Student: The target is the type III effector HopPmaJ from Pseudomonadota: MQRQIKTGKVSAKMTLEQFLKQLASAPNSIEFKQVIELIEQHYEYTPSSFRNGPEVYNEAGTNEGSCKIFAFAQHEGLSQNDTLACFGAFYREEVLEQPDANNHGNIRAFIQYGWNGIKFDRAALIKK

The starting binder is a nanobody, numbered sequentially rather than by an antibody scheme: EVQLVESGGGLVQAGGSLRLSCVASGIDFDDYAGAWYRQPPGNERDWVATIAPSYTHYADSVKGRFTVSRDNAKNTLYLQMNSLEPEDTATYYCWDLYNRIWGQGTLVTVSS

The predicted pose of the binder on its target:
Amino acid sequence: MQRQIKTGKVSAKMTLEQFLKQLASAPNSIEFKQVIELIEQHYEYTPSSFRNGPEVYNEAGTNEGSCKIFAFAQHEGLSQNDTLACFGAFYREEVLEQPDANNHGNIRAFIQYGWNGIKFDRAALIKK
Amino acid sequence: EVQLVESGGGLVQAGGSLRLSCVASGIDFDDYAGAWYRQPPGNERDWVATIAPSYTHYADSVKGRFTVSRDNAKNTLYLQMNSLEPEDTATYYCWDLYNRIWGQGTLVTVSS
Repeated sequence: MQRQIKTGKVSAKMTLEQFLKQLASAPNSIEFKQVIELIEQHYEYTPSSFRNGPEVYNEAGTNEGSCKIFAFAQHEGLSQNDTLACFGAFYREEVLEQPDANNHGNIRAFIQYGWNGIKFDRAALIKK
Repeated sequence: EVQLVESGGGLVQAGGSLRLSCVASGIDFDDYAGAWYRQPPGNERDWVATIAPSYTHYADSVKGRFTVSRDNAKNTLYLQMNSLEPEDTATYYCWDLYNRIWGQGTLVTVSS
């Protein structure tokens, strides 16, 4: 099985149940844009500030992909690994192929500190 | 305190094989991600391979010859190195993505 084969397609709408099954069975097929679109279909987003470990702080309106994914994953009770998979190729390629680099600070901080390091100042997502 | 200890290095003839181990202490290996790097004599450290719960990745120079794996019960990362060439001569280090620390390294020398 080639690690870069995608098994899903971008769609106009996907249920949360369908997504969670894809995430569990084929994490290599998850695309960042797929996850952002899923979140926007099922949640109302409000830019919110949040801390990620002792060294990363995100002002409201910055790093909005990370903001949405962490808020979504927290709301849905996802594990650290399932949450990392939601970052798609940013995690599985750019981070995992350069493990000691310092780019993608939110992903790398989340690897280090997990859920214990995530603190939102206000709710970023409210389910529709 | 998290510590990483590599072992299994040594002298091997070109075409041969070695298996490196990296034993991690003070780490919960559940959901763990780790990597192998190598530093050829007089050169910078180069990435070799990464393993995470659902992912493995390799540098182009080692694809098809090296395999990274792990044994969570033993808190150990492995690097199986086959078809070794003199250019694979280096000190091999493991890297812990969770704590961002290095092991002390194990020397691999591949003779022609």

How does it sit?

Tutor: Every structure and effect on binding here comes from computational prediction, not laboratory measurement. The binder's Ala35, Tyr37, Trp47, Trp95, Leu97 and Trp102 gather around the target loop bearing Pro99 and Asp100. CDR2 lies against target helices around Leu96, CDR1 reaches target Asn81, and CDR3 extends to target Gln112.

Student: Can you tell me whether Tyr55His damages the interface?

Tutor: Yes, predicted binding suffers greatly. In CDR2, binder Tyr55 rests against target Asn28, Tyr91, Arg92 and Leu96. Histidine yields no reliable pose, perhaps because its smaller, more polar ring covers that patch poorly.

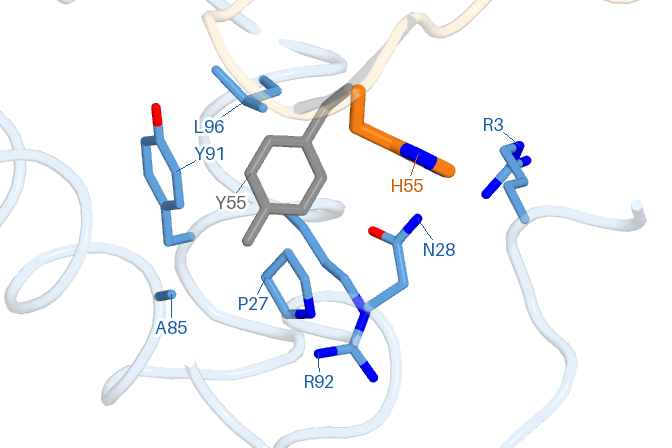
Tyr55His near target Asn28, Tyr91, Arg92 and Leu96, with the old side chain gray, the new one orange and target residues blue. The close-ups each come from a single predicted structure, whose polar contacts are dashed; the text follows the consensus of the predictions, so the two can differ.

Student: How does Tyr98Glu compare with the incumbent, our best design so far?

Tutor: It is predicted to underperform badly, so the starting design stays. Binder Tyr98, in CDR3, only grazes target Ile111 and Gln112, yet glutamate leaves the docking uncertain. Negative charge may be unwelcome there.

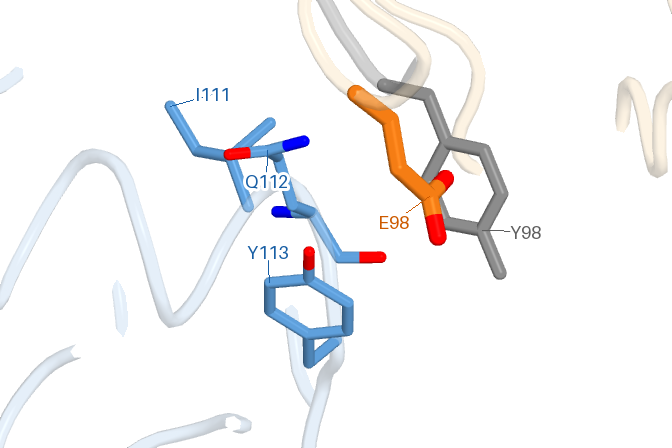
Tyr98Glu beside target Ile111, Gln112 and Tyr113.

Student: Where does Asp30Glu land relative to the incumbent?

Tutor: Above it in the predictions, so the edit carries forward. It lengthens a CDR1 side chain by one carbon while keeping the charge. Neither residue steadily touches the target, so contacts don't explain the gain.

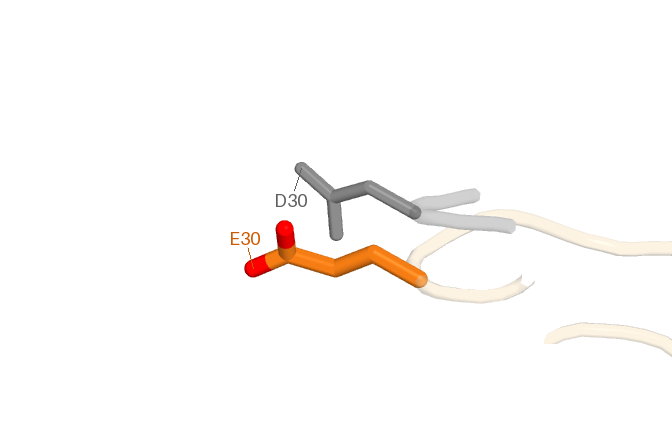
Asp30Glu, with no target residue close enough to draw.

Student: Is Pro53Ile an upgrade?

Tutor: No, a large predicted downgrade. Binder Pro53 leans on target Asn81, and with isoleucine no dependable complex emerges. Proline restricts the backbone, so it may hold CDR2 in a shape that isoleucine cannot maintain.

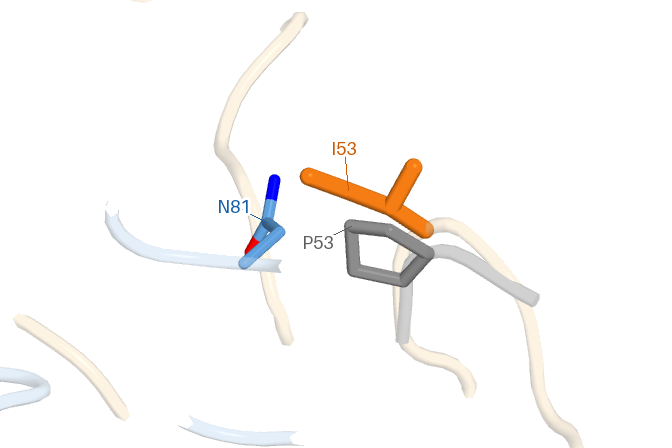
Pro53Ile beside target Asn81.

Student: Does Asp31Leu improve recognition of the target?

Tutor: No, modelled recognition worsens. Binder Asp31, in CDR1, hydrogen-bonds to target Asn81, whereas nonpolar leucine finds no lasting contact. Binder His57 also loses its bond to target Glu97, and binder Arg100 its packing against target Gln112, suggesting a wider shift.

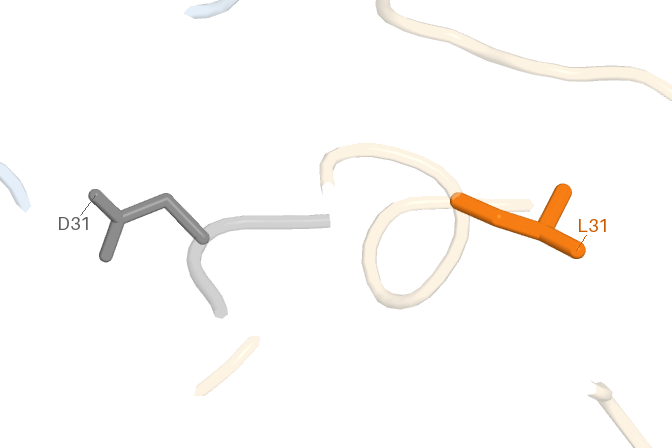
Asp31Leu, with no target residue within drawing range.

Student: Does His57Met reduce binding?

Tutor: Yes, predicted binding falls sharply. In CDR2, binder His57 touches target Leu96 and Glu97 and hydrogen-bonds to Glu97 and the backbone of target Arg92. The methionine variant cannot be placed confidently; its long, flexible side chain may fit poorly.

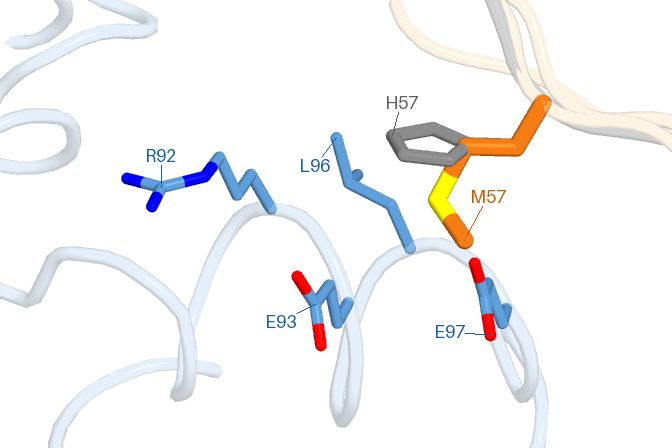
His57Met near target Arg92, Leu96 and Glu97.

Student: Would you say Arg100Ile damages the interface?

Tutor: Yes, binding is expected to suffer severely. Binder Arg100, in CDR3, hydrogen-bonds to target Asn102 and the backbones of target Asp100 and Ala101, and lies against Gln112. Isoleucine removes a positive charge near target Arg108, but gives no trustworthy pose. The bonds probably outweigh any repulsion.

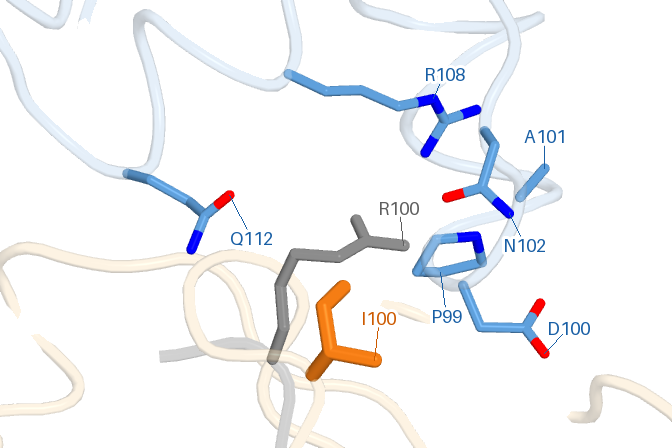
Arg100Ile near target Asp100, Ala101, Asn102 and Arg108.

Student: Evaluate Ala35Gly against the incumbent.

Tutor: It is predicted to underperform by a wide margin. Binder Ala35, in CDR1, touches target Pro99, and with glycine the binding arrangement is unclear. Removing the methyl group may leave a gap or loosen the backbone.

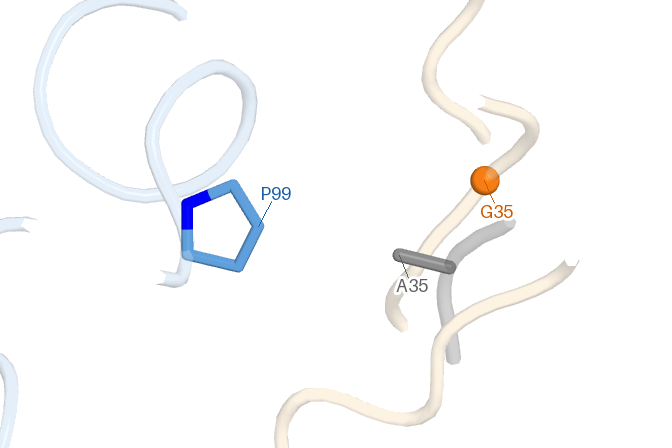
Ala35Gly beside target Pro99.

Student: Where does the Asp31Thr variant land?

Tutor: Far below the incumbent, as computed. Binder Asp31 bonds to target Asn81, while threonine produces no convincing pose. Threonine can hydrogen-bond too, so aspartate's charge or shape may be what both it and leucine lack.

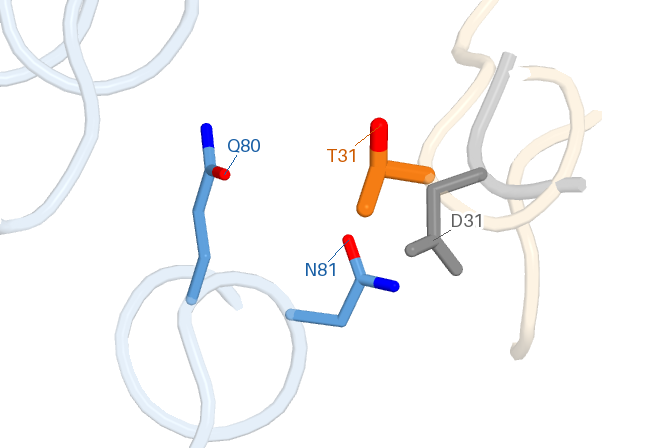
Asp31Thr near target Gln80 and Asn81.

Student: Is His57Val an upgrade?

Tutor: Yes, a predicted upgrade, and it joins Asp30Glu in the incumbent. Valine gives up the hydrogen bonds to target Arg92 and Glu97 but still nestles against target Leu96 and Glu97. Those bonds appear dispensable, and a compact, branched side chain may fit where the longer methionine does not.

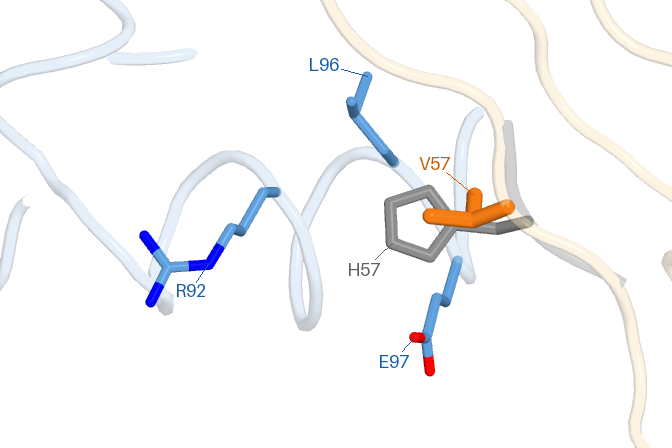
His57Val beside target Arg92, Leu96 and Glu97.

Student: Does Ala52Trp confer better recognition?

Tutor: No, predicted recognition becomes much worse. Binder Ala52, in CDR2, sits against target Leu96, and tryptophan leaves the complex unresolved. Its double ring probably needs more room than the helix allows.

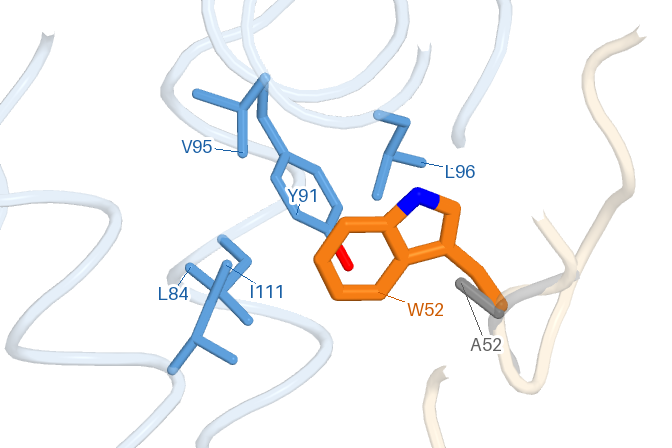
Ala52Trp near target Tyr91, Val95 and Leu96.

Student: Does Tyr55Asn reduce binding?

Tutor: Yes, it reduces modelled binding. In this incumbent, binder Tyr55 contacts target Pro27, Asn28, Tyr91, Arg92 and Leu96, and bonds to Pro27's backbone. Asparagine only bonds to Asn28 and touches Leu96. Binder Ala52 also parts from target Leu96, and binder Val57 from target Glu97. Broad coverage again seems valuable, though the contacts don't explain why histidine's setback is larger.

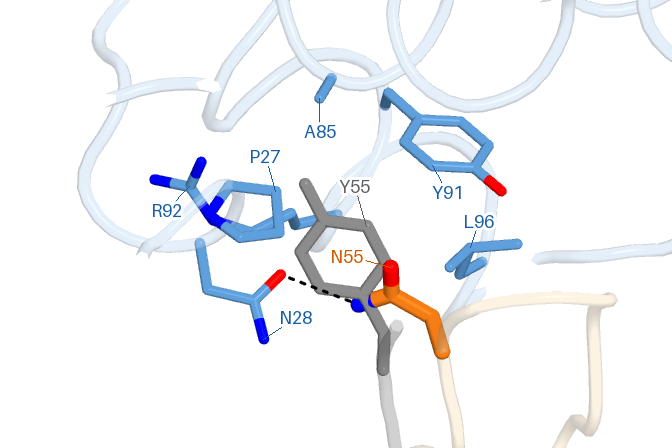
Tyr55Asn among target Pro27, Asn28, Tyr91, Arg92 and Leu96.

Student: Can you tell me whether Tyr98Asn damages the interface?

Tutor: No, it is predicted to benefit binding, and this variant becomes the incumbent. Binder Tyr98 rests against target Ile111, whereas asparagine hydrogen-bonds to that residue's backbone. Binder Asp31 also gains contact with target Gln80. A short, neutral amide seems better suited here than a bulky ring.

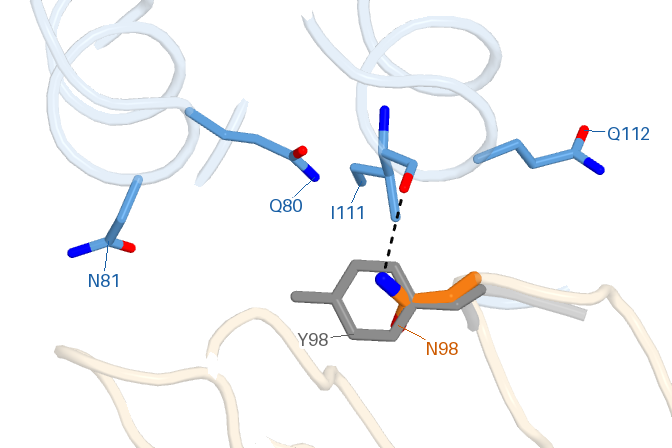
Tyr98Asn near target Gln80, Ile111 and Gln112.

Student: How does Asn98Asp compare with that incumbent?

Tutor: It falls far short in the predictions, so binder Asn98 stays. Aspartate is similar in size but gives no reliable pose. It lacks the amide hydrogens that probably bond to target Ile111's backbone, and, like glutamate, it brings negative charge.

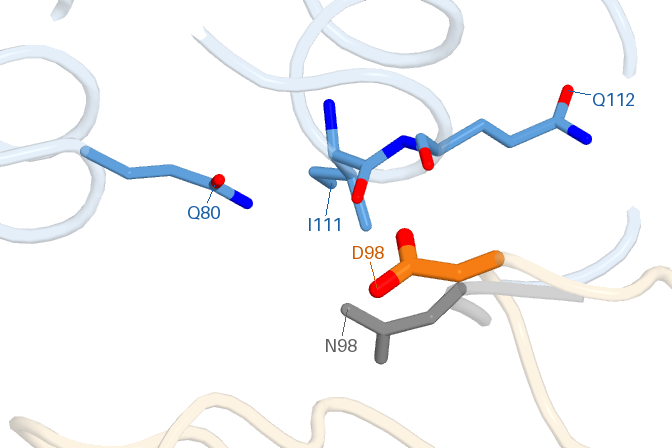
Asn98Asp near target Gln80, Ile111 and Gln112.

Student: Where does Arg100Leu land?

Tutor: Far below the incumbent in predicted binding, with its placement in doubt. Like isoleucine, leucine has no side-chain donors to replace arginine's bonds to target Asp100, Ala101 and Asn102. Hydrophobic bulk seems a poor substitute along this polar stretch.

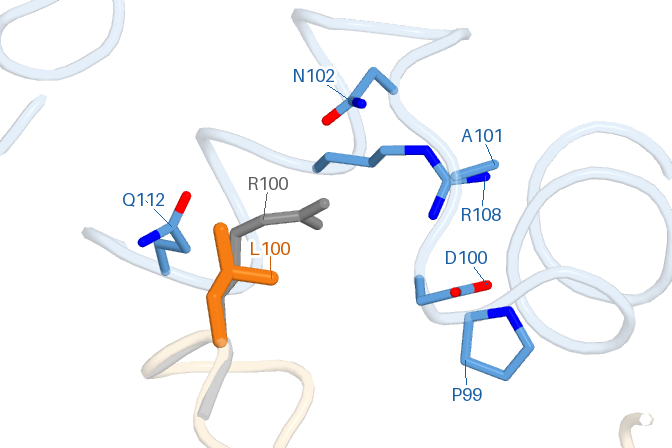
Arg100Leu beside target Asp100, Ala101, Asn102 and Gln112.

Student: Is Thr50Val an upgrade?

Tutor: No, a steep computed downgrade. Binder Thr50, in CDR2, bonds to target Leu96's backbone and touches Leu96 and Pro99. Valine swaps the hydroxyl for a methyl and keeps only the Leu96 packing. Binder Val57, Leu97 and Arg100 also lose contact with target Leu96, Ile111 and Gln112, respectively. The hydroxyl may help align the whole interface.

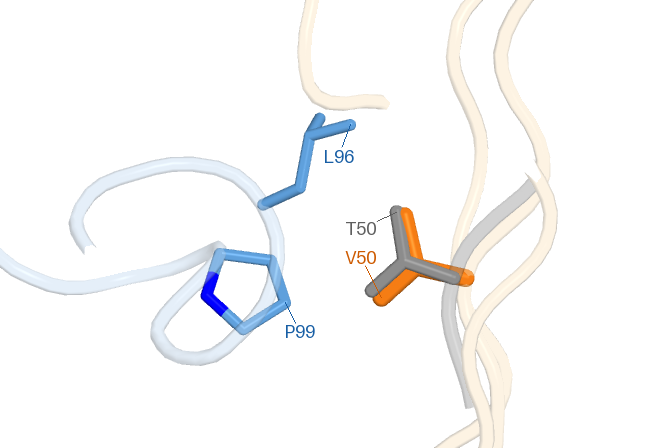
Thr50Val beside target Leu96 and Pro99.

Student: Which design is best overall?

Tutor: The one carrying Asp30Glu, His57Val and Tyr98Asn. It is predicted to be far better than the start, with a confidently modelled interface: EVQLVESGGGLVQAGGSLRLSCVASGIDFEDYAGAWYRQPPGNERDWVATIAPSYTVYADSVKGRFTVSRDNAKNTLYLQMNSLEPEDTATYYCWDLNNRIWGQGTLVTVSS

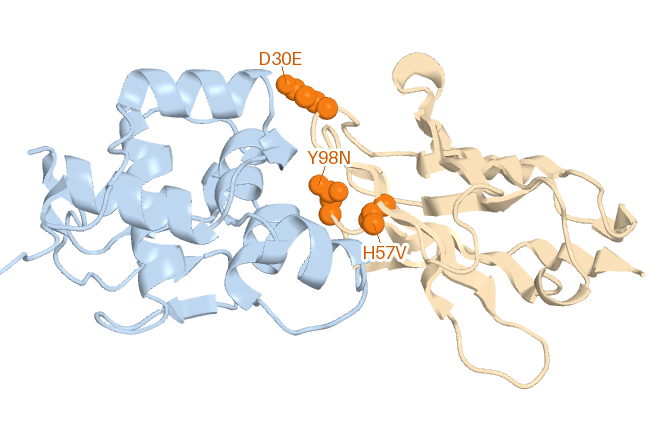
The final complex, with the target pale blue, the binder pale orange and the side chains from Asp30Glu, His57Val and Tyr98Asn as orange spheres.

Student: What does this target want from a binder?

Tutor: The predictions favor enclosing target Pro99 and Asp100 with the binder's small Ala35 and larger Tyr37, Trp47, Trp95, Leu97 and Trp102, though only Ala35 is tested by an edit. Around target Leu96, they favor a hydroxyl at binder position 50, a small residue at 52, tyrosine's broad ring at 55 and compact valine at 57. Elsewhere on the binder, they favor aspartate at 31, proline at 53, a neutral amide at 98, arginine's hydrogen-bond donors at 100 and, for unclear reasons, glutamate at 30.

They argue against glycine at 35, great bulk at 52, smaller polar residues at 55, methionine at 57, negative charge at 98, and hydrophobic replacements at 31, 50 or 100.